The starting design is an antibody Fv, a paired heavy-chain and light-chain variable domain, set against a nuclear transport factor 2 family protein from Paracoccaceae.

Target sequence: MQYSEVIAQMKRRADCLLRGDLDNLVKEYVFPFPVDLLSTRLVVCNPEDGRAMLDLQRKSLIERGVTTLHPEVTAIDLPRTGRLRIWVDWHEMAPTQDAVRVSSAVYYCSVHGGQLKFEMINYVRLSMPEMQPQFAALALSA

Starting design: VH: DVQLQESGPGLVKPSQSLSLTCTVTGYSDISDDNWNWIRQFPGNELEWMGYISPYDFTNYNPSLKSRISITRDTSKNQFFLQLNPVTTEDTATYYCARLDGDTGILAYWGQGTLVTVSA VL: DIKMTQSPSLMSASPGEKVTMTCSASSSVMNVYWYQQKPRSSPKPWIYLTSKLASGVPARFSGSGSGTSYSLTISSMEAEDAATYYCQQMLQLPWTFGAGTKLEIK

The predicted pose of the binder on its target:
Amino acid sequence: MQYSEVIAQMKRRADCLLRGDLDNLVKEYVFPFPVDLLSTRLVVCNPEDGRAMLDLQRKSLIERGVTTLHPEVTAIDLPRTGRLRIWVDWHEMAPTQDAVRVSSAVYYCSVHGGQLKFEMINYVRLSMPEMQPQFAALALSA
Amino acid sequence: DVQLQESGPGLVKPSQSLSLTCTVTGYSDISDDNWNWIRQFPGNELEWMGYISPYDFTNYNPSLKSRISITRDTSKNQFFLQLNPVTTEDTATYYCARLDGDTGILAYWGQGTLVTVSA
Amino acid sequence: DIKMTQSPSLMSASPGEKVTMTCSASSSVMNVYWYQQKPRSSPKPWIYLTSKLASGVPARFSGSGSGTSYSLTISSMEAEDAATYYCQQMLQLPWTFGAGTKLEIK
Repeated sequence: MQYSEVIAQMKRRADCLLRGDLDNLVKEYVFPFPVDLLSTRLVVCNPEDGRAMLDLQRKSLIERGVTTLHPEVTAIDLPRTGRLRIWVDWHEMAPTQDAVRVSSAVYYCSVHGGQLKFEMINYVRLSMPEMQPQFAALALSA
Repeated sequence: DVQLQESGPGLVKPSQSLSLTCTVTGYSDISDDNWNWIRQFPGNELEWMGYISPYDFTNYNPSLKSRISITRDTSKNQFFLQLNPVTTEDTATYYCARLDGDTGILAYWGQGTLVTVSA
Repeated sequence: DIKMTQSPSLMSASPGEKVTMTCSASSSVMNVYWYQQKPRSSPKPWIYLTSKLASGVPARFSGSGSGTSYSLTISSMEAEDAATYYCQQMLQLPWTFGAGTKLEIK
């Protein structure tokens, strides 16, 4: 899978998230789906829970006035055939804020028919680290 | 229908290695699913030990630290548990199980195999 | 680790009685999963996503709850329902089970 195809899929996913097209996003996860939130490891075991967590993330972005979520792909690693790791810095663009907030994540992926399937996310930097417990609680408050 | 069968030695000495095999039948390719080991102690307490998911991604119970390894052989439709070293506290019935990714439940279990660890 | 506490550890019910057992988590979980186990048998999936019945489970069973407090209910006890029931959380690794509620027929 080419670097430009990875970037294009990450951009499409950001657009789907903000406009609320969550069903297409959920299809791209492999369950159970671990999410490392710095010191906390959560597991999303099914698509219903996956959709709920994405919707909470989307609502938080909208409440903060984010209009664009820009993915900067900083590295790609190919540890074996059919697998890759993707380092992404997510830039939150909000017209009402002076500074751009950034989250950094590592995506663990497989490739099926030219499409990425996401098997795990490791967030290595959160845009609002002081709210990490609240993000975990929001993800759990279904 | 999918069936799982555990096999391996029923008796292991302390400080040695426990090796178990889960053989999967009625399923064409185990590389596409999530496969688990669970054990049940002589007081009926259940403990999730770990899983292997597509492309050899693994997660283990921290209580087992570096003693556990889960691997697979897709050509034989088998996956394996290795626990090394063992103590008498590892005496339990060992189950293999497949997680259903649509429901999130451990949907298919083997019949279990008792492993006794004693001198 | 999230500790799952089941209560009571042992209970009895006559045919036709309503049965309720509880499962409480040491911190909030999104859903609870229930398994039925009879002697000399492996656990069987029973209730998933808190309230949904696994294939083949009789309609007299139901599950409910949210946050840290969950329950399994049998609307009318049958002799075949005598078993041990385990709850499980699958949100945070390690996945953990309750100690079980043993249900006996009177």

Residues are numbered sequentially along each chain, not by an antibody scheme. All structures and outcomes here come from computed predictions, and none is measured.

At the start, heavy-chain CDR-H1 and CDR-H2 lie against target Pro32, Pro34 and Met120, with hydrogen bonds to target Arg41, Arg83 and His112. The light-chain loops follow the target from strand residues Arg41 and Val43, through Cys45 and Asn46, to Glu48 and Asp49 in a helix. Each variant makes one swap in the best design so far, called the reference.

Is the heavy-chain Phe57→Thr variant a gain or a loss for binding?

Result: Seemingly a gain, as modelled. In CDR-H2, the phenylalanine packs against target Pro34 and Met120, while the smaller threonine makes no lasting contact. Light-chain Trp95 also leaves target Pro32. Lost contacts do not explain an improvement, though removing the ring may give neighbouring residues room to settle. Thr57 is carried forward.

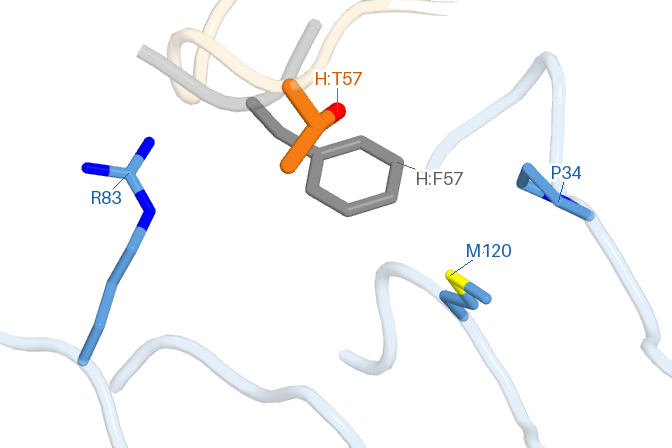
Heavy-chain Phe57→Thr, with the old side chain in gray, the new one in orange, and target Pro34, Arg83 and Met120 in blue. Each close-up shows one of several predicted models, with close polar atoms joined by dashes; a bond that most other predictions lack is treated as absent in the text.

Is binding to the target worse or better with heavy-chain Asn34→Phe?

Result: Far better, by prediction. The CDR-H1 asparagine touches only target Pro32, whereas phenylalanine also reaches Pro34 and Met120. A nonpolar ring plausibly suits this patch of proline and methionine better than a short amide. Elsewhere, heavy-chain Ser31 gains a hydrogen bond and Asp32 a salt bridge to target Arg80, and heavy-chain Tyr55 now lies against target Pro79. Phe34 joins Thr57 in the reference.

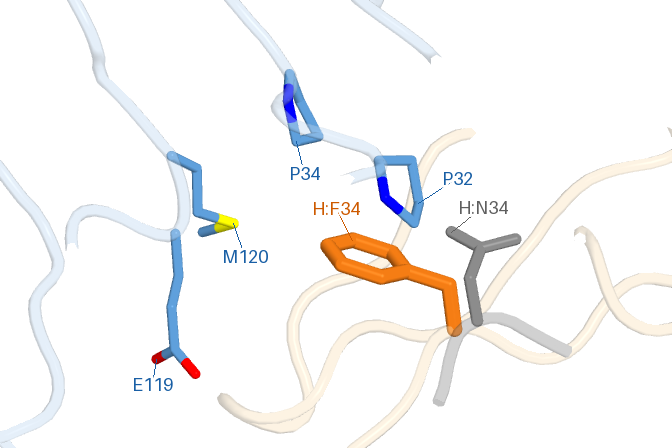
Heavy-chain Asn34→Phe beside target Pro32, Pro34, Glu119 and Met120, with the old binder overlaid on the new pose.

Is the heavy-chain Ser53→Asp variant worth synthesizing if the goal is tighter binding?

Result: No, it is predicted to bind worse. Serine and aspartate alike only graze target Met120 from CDR-H2, but with the swap heavy-chain Phe34 loses its hold on that methionine. A charge with no partner is probably costly at the edge of a nonpolar patch. Ser53 stays.

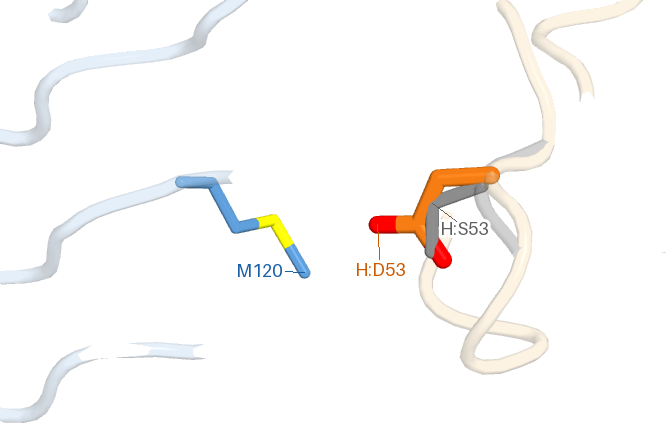
Heavy-chain Ser53→Asp near target Met120.

Does light-chain Trp95→Phe hurt binding?

Result: Yes, it hurts predicted binding. Either ring rests on target Val43 from CDR-L3, and heavy-chain Tyr51 gains contact with that valine in the variant. However, heavy-chain Ser31 and Asp32 lose their bonds to target Arg80. The larger tryptophan may help set how the two chains sit on the target, and it is retained.

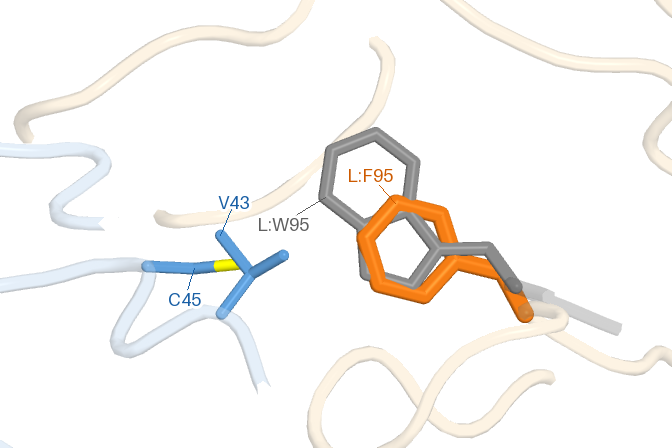
Light-chain Trp95→Phe with target Val43 and Cys45.

Should the heavy-chain Phe34→Tyr variant bind the target worse than the reference?

Result: Yes, it is expected to bind worse. Tyrosine keeps target Pro32 and Pro34 but loses Met120. Heavy-chain Ser31 also lets go of target Arg80, and heavy-chain Leu99 of target Cys45. The added hydroxyl finds no hydrogen bond on the target, suggesting that this spot prefers a wholly nonpolar ring. Phe34 remains.

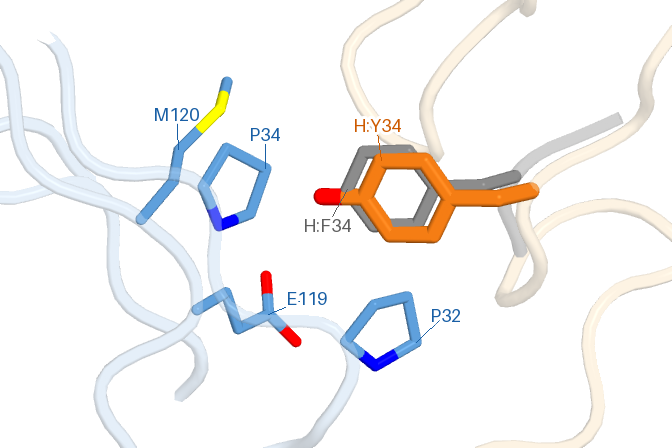
Heavy-chain Phe34→Tyr among target Pro32, Pro34, Glu119 and Met120.

Would you call the heavy-chain Gly104→Arg variant a gain or a loss for binding?

Result: Seemingly a large loss, as computed. The CDR-H3 glycine just brushes target Cys45 and Asn46. Arginine presses against Cys45 and hydrogen-bonds to its backbone, and heavy-chain Thr57 picks up target Met120. In exchange, heavy-chain Phe34 loses target Met120, heavy-chain Leu99 loses target Cys45, and light-chain Met30 loses target Met53. A long side chain here likely pushes the rest of the interface out of place, so Gly104 is kept.

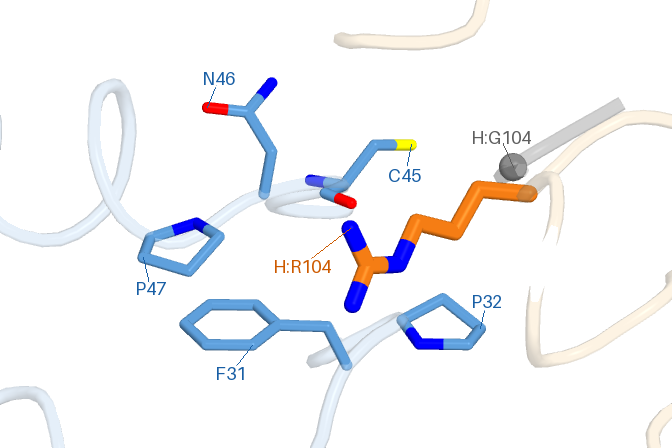
Heavy-chain Gly104→Arg with target Phe31, Pro32, Cys45, Asn46 and Pro47, the old binder overlaid on the new pose.

Is binding worse or better with heavy-chain Tyr55→Met?

Result: Worse, in the prediction. In the reference, this CDR-H2 tyrosine packs against target Pro79, Arg83, Tyr108, Glu119 and Met120, and hydrogen-bonds to Glu119 and the Cys109 backbone. Methionine touches only target Pro34, Glu119 and Met120, without those hydrogen bonds. Heavy-chain Asn59 and Tyr60 gain contacts with target Arg41, but heavy-chain Ser31 and Asp32 release target Arg80. A flexible chain appears to be a poor substitute for the ring and its hydroxyl. Tyr55 stays.

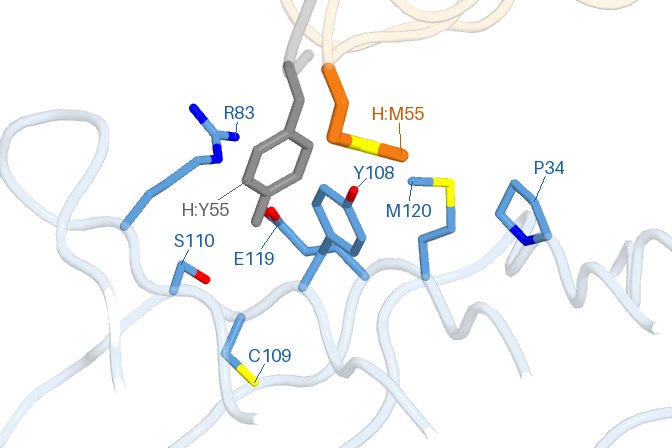
Heavy-chain Tyr55→Met with target Pro34, Arg83, Tyr108, Cys109, Ser110, Glu119 and Met120.

For tighter binding, is the heavy-chain Leu99→Lys variant worth making?

Result: No, its modelled binding is weaker. Like leucine, lysine reaches from CDR-H3 to target Pro32 and Cys45, but it brings a charge that neither can pair with, a likely cost. Light-chain Met90 loses target Cys45, while the heavy-chain Tyr60 backbone gains a hydrogen bond to target Arg41. The reference keeps Leu99.

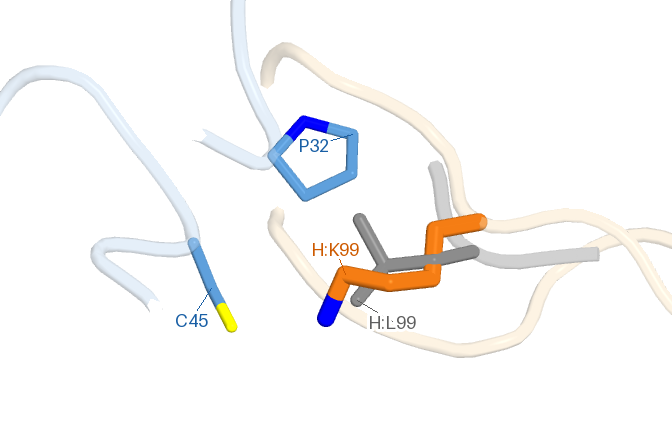
Heavy-chain Leu99→Lys beside target Pro32 and Cys45.

Does heavy-chain Leu106→Phe hurt binding?

Result: No, it is predicted to help. Neither side chain at this CDR-H3 position makes sustained contact with the target. The difference appears at light-chain Trp95, which now packs against target Cys45. The effect is probably indirect, perhaps through the ring supporting the loops where the two chains meet. Phe106 is carried forward with Phe34 and Thr57.

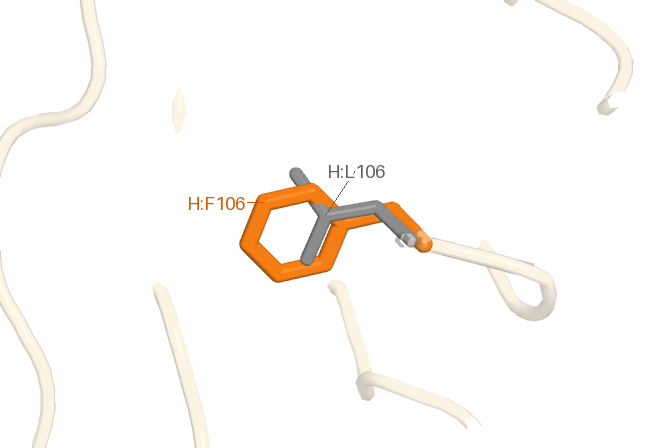
Heavy-chain Leu106→Phe, with no target residue near enough to be drawn.

Should we expect the heavy-chain Asn59→Val variant to bind worse than the reference?

Result: Yes, the prediction is worse than the reference. The CDR-H2 asparagine hydrogen-bonds to target Arg41, and valine can only lean against it. Nonpolar contact apparently does not repay the loss of a polar partner for this arginine. Asn59 is retained.

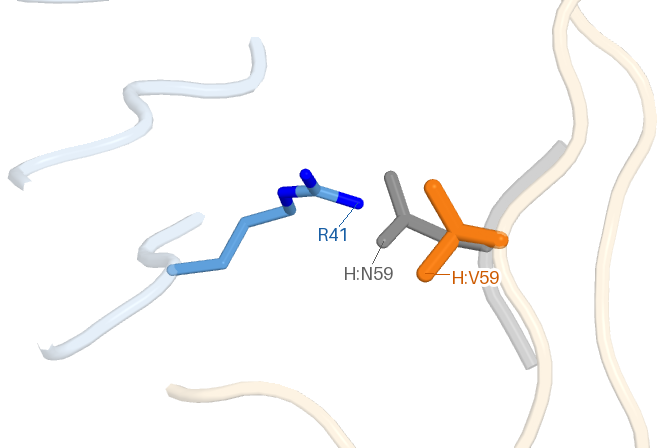
Heavy-chain Asn59→Val next to target Arg41.

Is the heavy-chain Ser53→Lys variant a gain or a loss for binding?

Result: Seemingly a loss, as modelled. Where serine skims target Met120, lysine extends to target Pro34. Light-chain Met30 gains target Ala52, but heavy-chain Ser31 and Asp32 lose their links to target Arg80. Since aspartate also fares worse here, the trouble may be added size or charge of either sign. Ser53 stays.

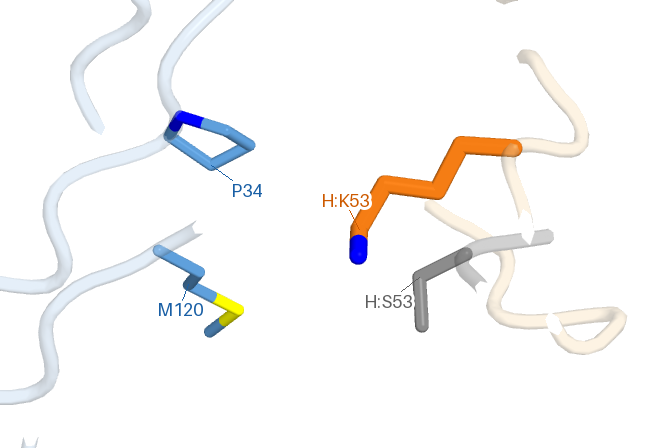
Heavy-chain Ser53→Lys with target Pro34 and Met120.

Does binding come out worse or better with heavy-chain Tyr55→Pro?

Result: Worse, by prediction. Of the tyrosine's many target partners, proline keeps only Arg83, and it forms no hydrogen bond. As with methionine, heavy-chain Ser31 and Asp32 come away from target Arg80, although light-chain Met30 picks up target Ala52. Proline seems too short to fill the site and may also constrain the loop. The reference is unchanged.

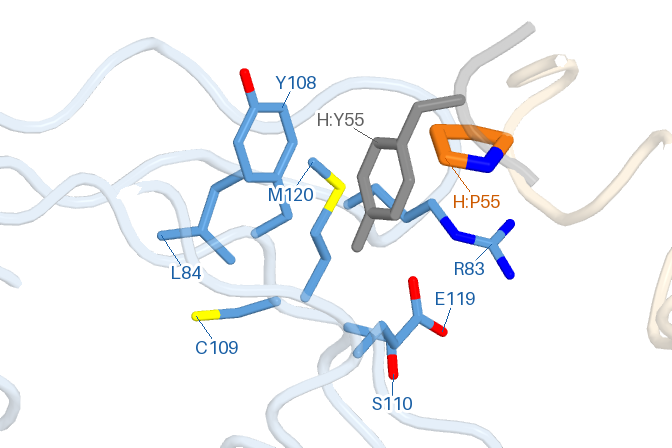
Heavy-chain Tyr55→Pro with target Arg83, Leu84, Tyr108, Cys109, Ser110, Glu119 and Met120.

Is the heavy-chain Tyr55→Phe variant worth synthesizing for tighter binding?

Result: No, it is expected to bind worse. Phenylalanine preserves the tyrosine's packing and adds packing against target Arg85 and Cys109, while heavy-chain Pro54 gains target Arg83. Missing are the hydrogen bonds to target Glu119 and the Cys109 backbone. Because the swap removes only the hydroxyl, it suggests that this polar group matters in addition to the ring. Tyr55 is kept.

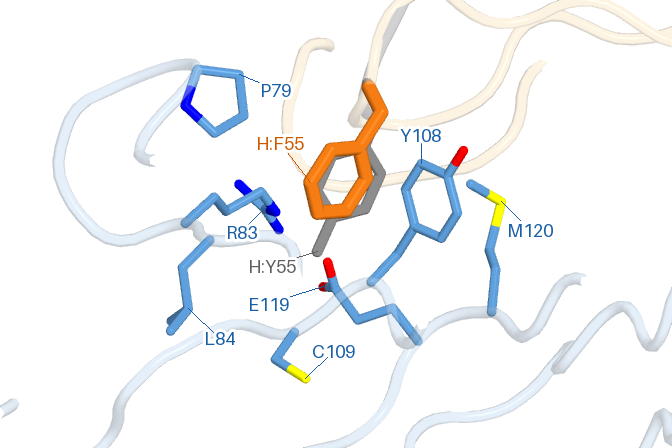
Heavy-chain Tyr55→Phe with target Pro79, Arg83, Leu84, Tyr108, Cys109, Glu119 and Met120.

Does light-chain Ser28→Trp hurt binding?

Result: No, predicted binding is essentially unchanged. The CDR-L1 serine has no regular target partner. Tryptophan reaches the target's C-terminal end, lying against Leu140 and Ala142 and hydrogen-bonding to the Leu140 backbone. These contacts bring no clear benefit, possibly because a chain end offers little firm support. The swap is not carried forward.

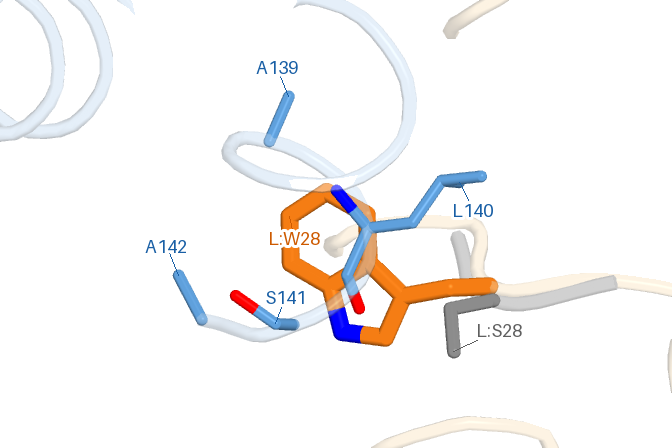
Light-chain Ser28→Trp beside target Ala139, Leu140, Ser141 and Ala142.

Should the light-chain Leu49→Arg variant bind the target worse than the reference?

Result: No, it is computed to bind about the same. Both side chains pack against target Asn46 and Glu48 from CDR-L2. Arginine adds a salt bridge to Glu48, but light-chain Lys52 loses its own. The glutamate appears simply to change partners, and Leu49 stays.

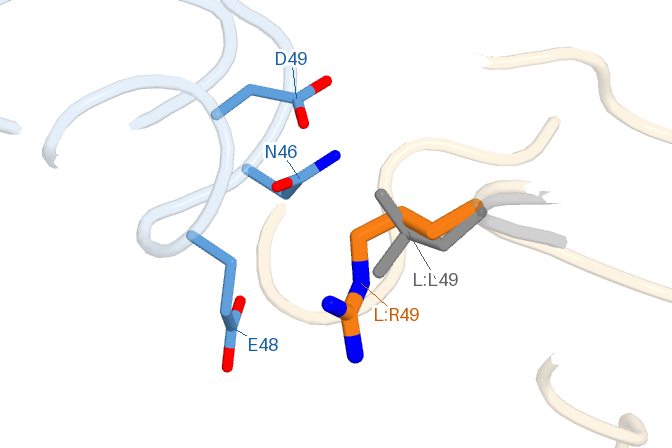
Light-chain Leu49→Arg with target Asn46, Glu48 and Asp49.

The best design overall carries heavy-chain Asn34→Phe + Phe57→Thr + Leu106→Phe, with the light-chain sequence unchanged. It is predicted to bind far better than the start, and its interface is modelled with confidence.

Final design: VH: DVQLQESGPGLVKPSQSLSLTCTVTGYSDISDDFWNWIRQFPGNELEWMGYISPYDTTNYNPSLKSRISITRDTSKNQFFLQLNPVTTEDTATYYCARLDGDTGIFAYWGQGTLVTVSA VL: DIKMTQSPSLMSASPGEKVTMTCSASSSVMNVYWYQQKPRSSPKPWIYLTSKLASGVPARFSGSGSGTSYSLTISSMEAEDAATYYCQQMLQLPWTFGAGTKLEIK

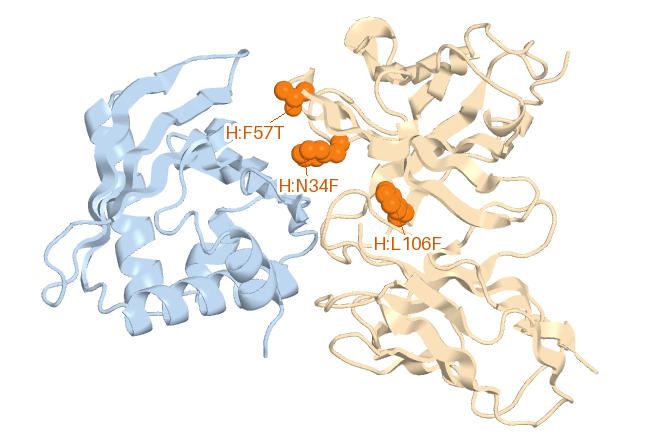
The whole final complex, with the target in pale blue, the binder in pale orange, and side chains that differ from the start as orange spheres.

Against this target, the predictions favor a nonpolar ring at heavy-chain 34 covering target Pro32, Pro34 and Met120, with heavy-chain Leu99 alongside on target Pro32 and Cys45. Heavy-chain 55 does best as tyrosine, combining broad packing with hydrogen bonds to target Glu119 and Cys109. Target Arg41 suits the polar heavy-chain Asn59. Target Arg80 is held by heavy-chain Ser31 and Asp32, links that weaken or vanish in several variants with poorer predicted binding. Heavy-chain Thr57 and Phe106 are favored without steady target contact of their own.

On the light-chain side, the favored design keeps Trp95 on target Val43 and Cys45, backbone pairing between CDR-L3 and the target's Arg41 to Val43 strand, and a positive partner for target Glu48.

The predictions argue against charged residues at heavy-chain 53 and 99, a hydroxyl on the ring at heavy-chain 34, and above all a bulky arginine in place of heavy-chain Gly104. Reaching for the target's C-terminal end, or offering its Glu48 another positive residue, brings no expected gain.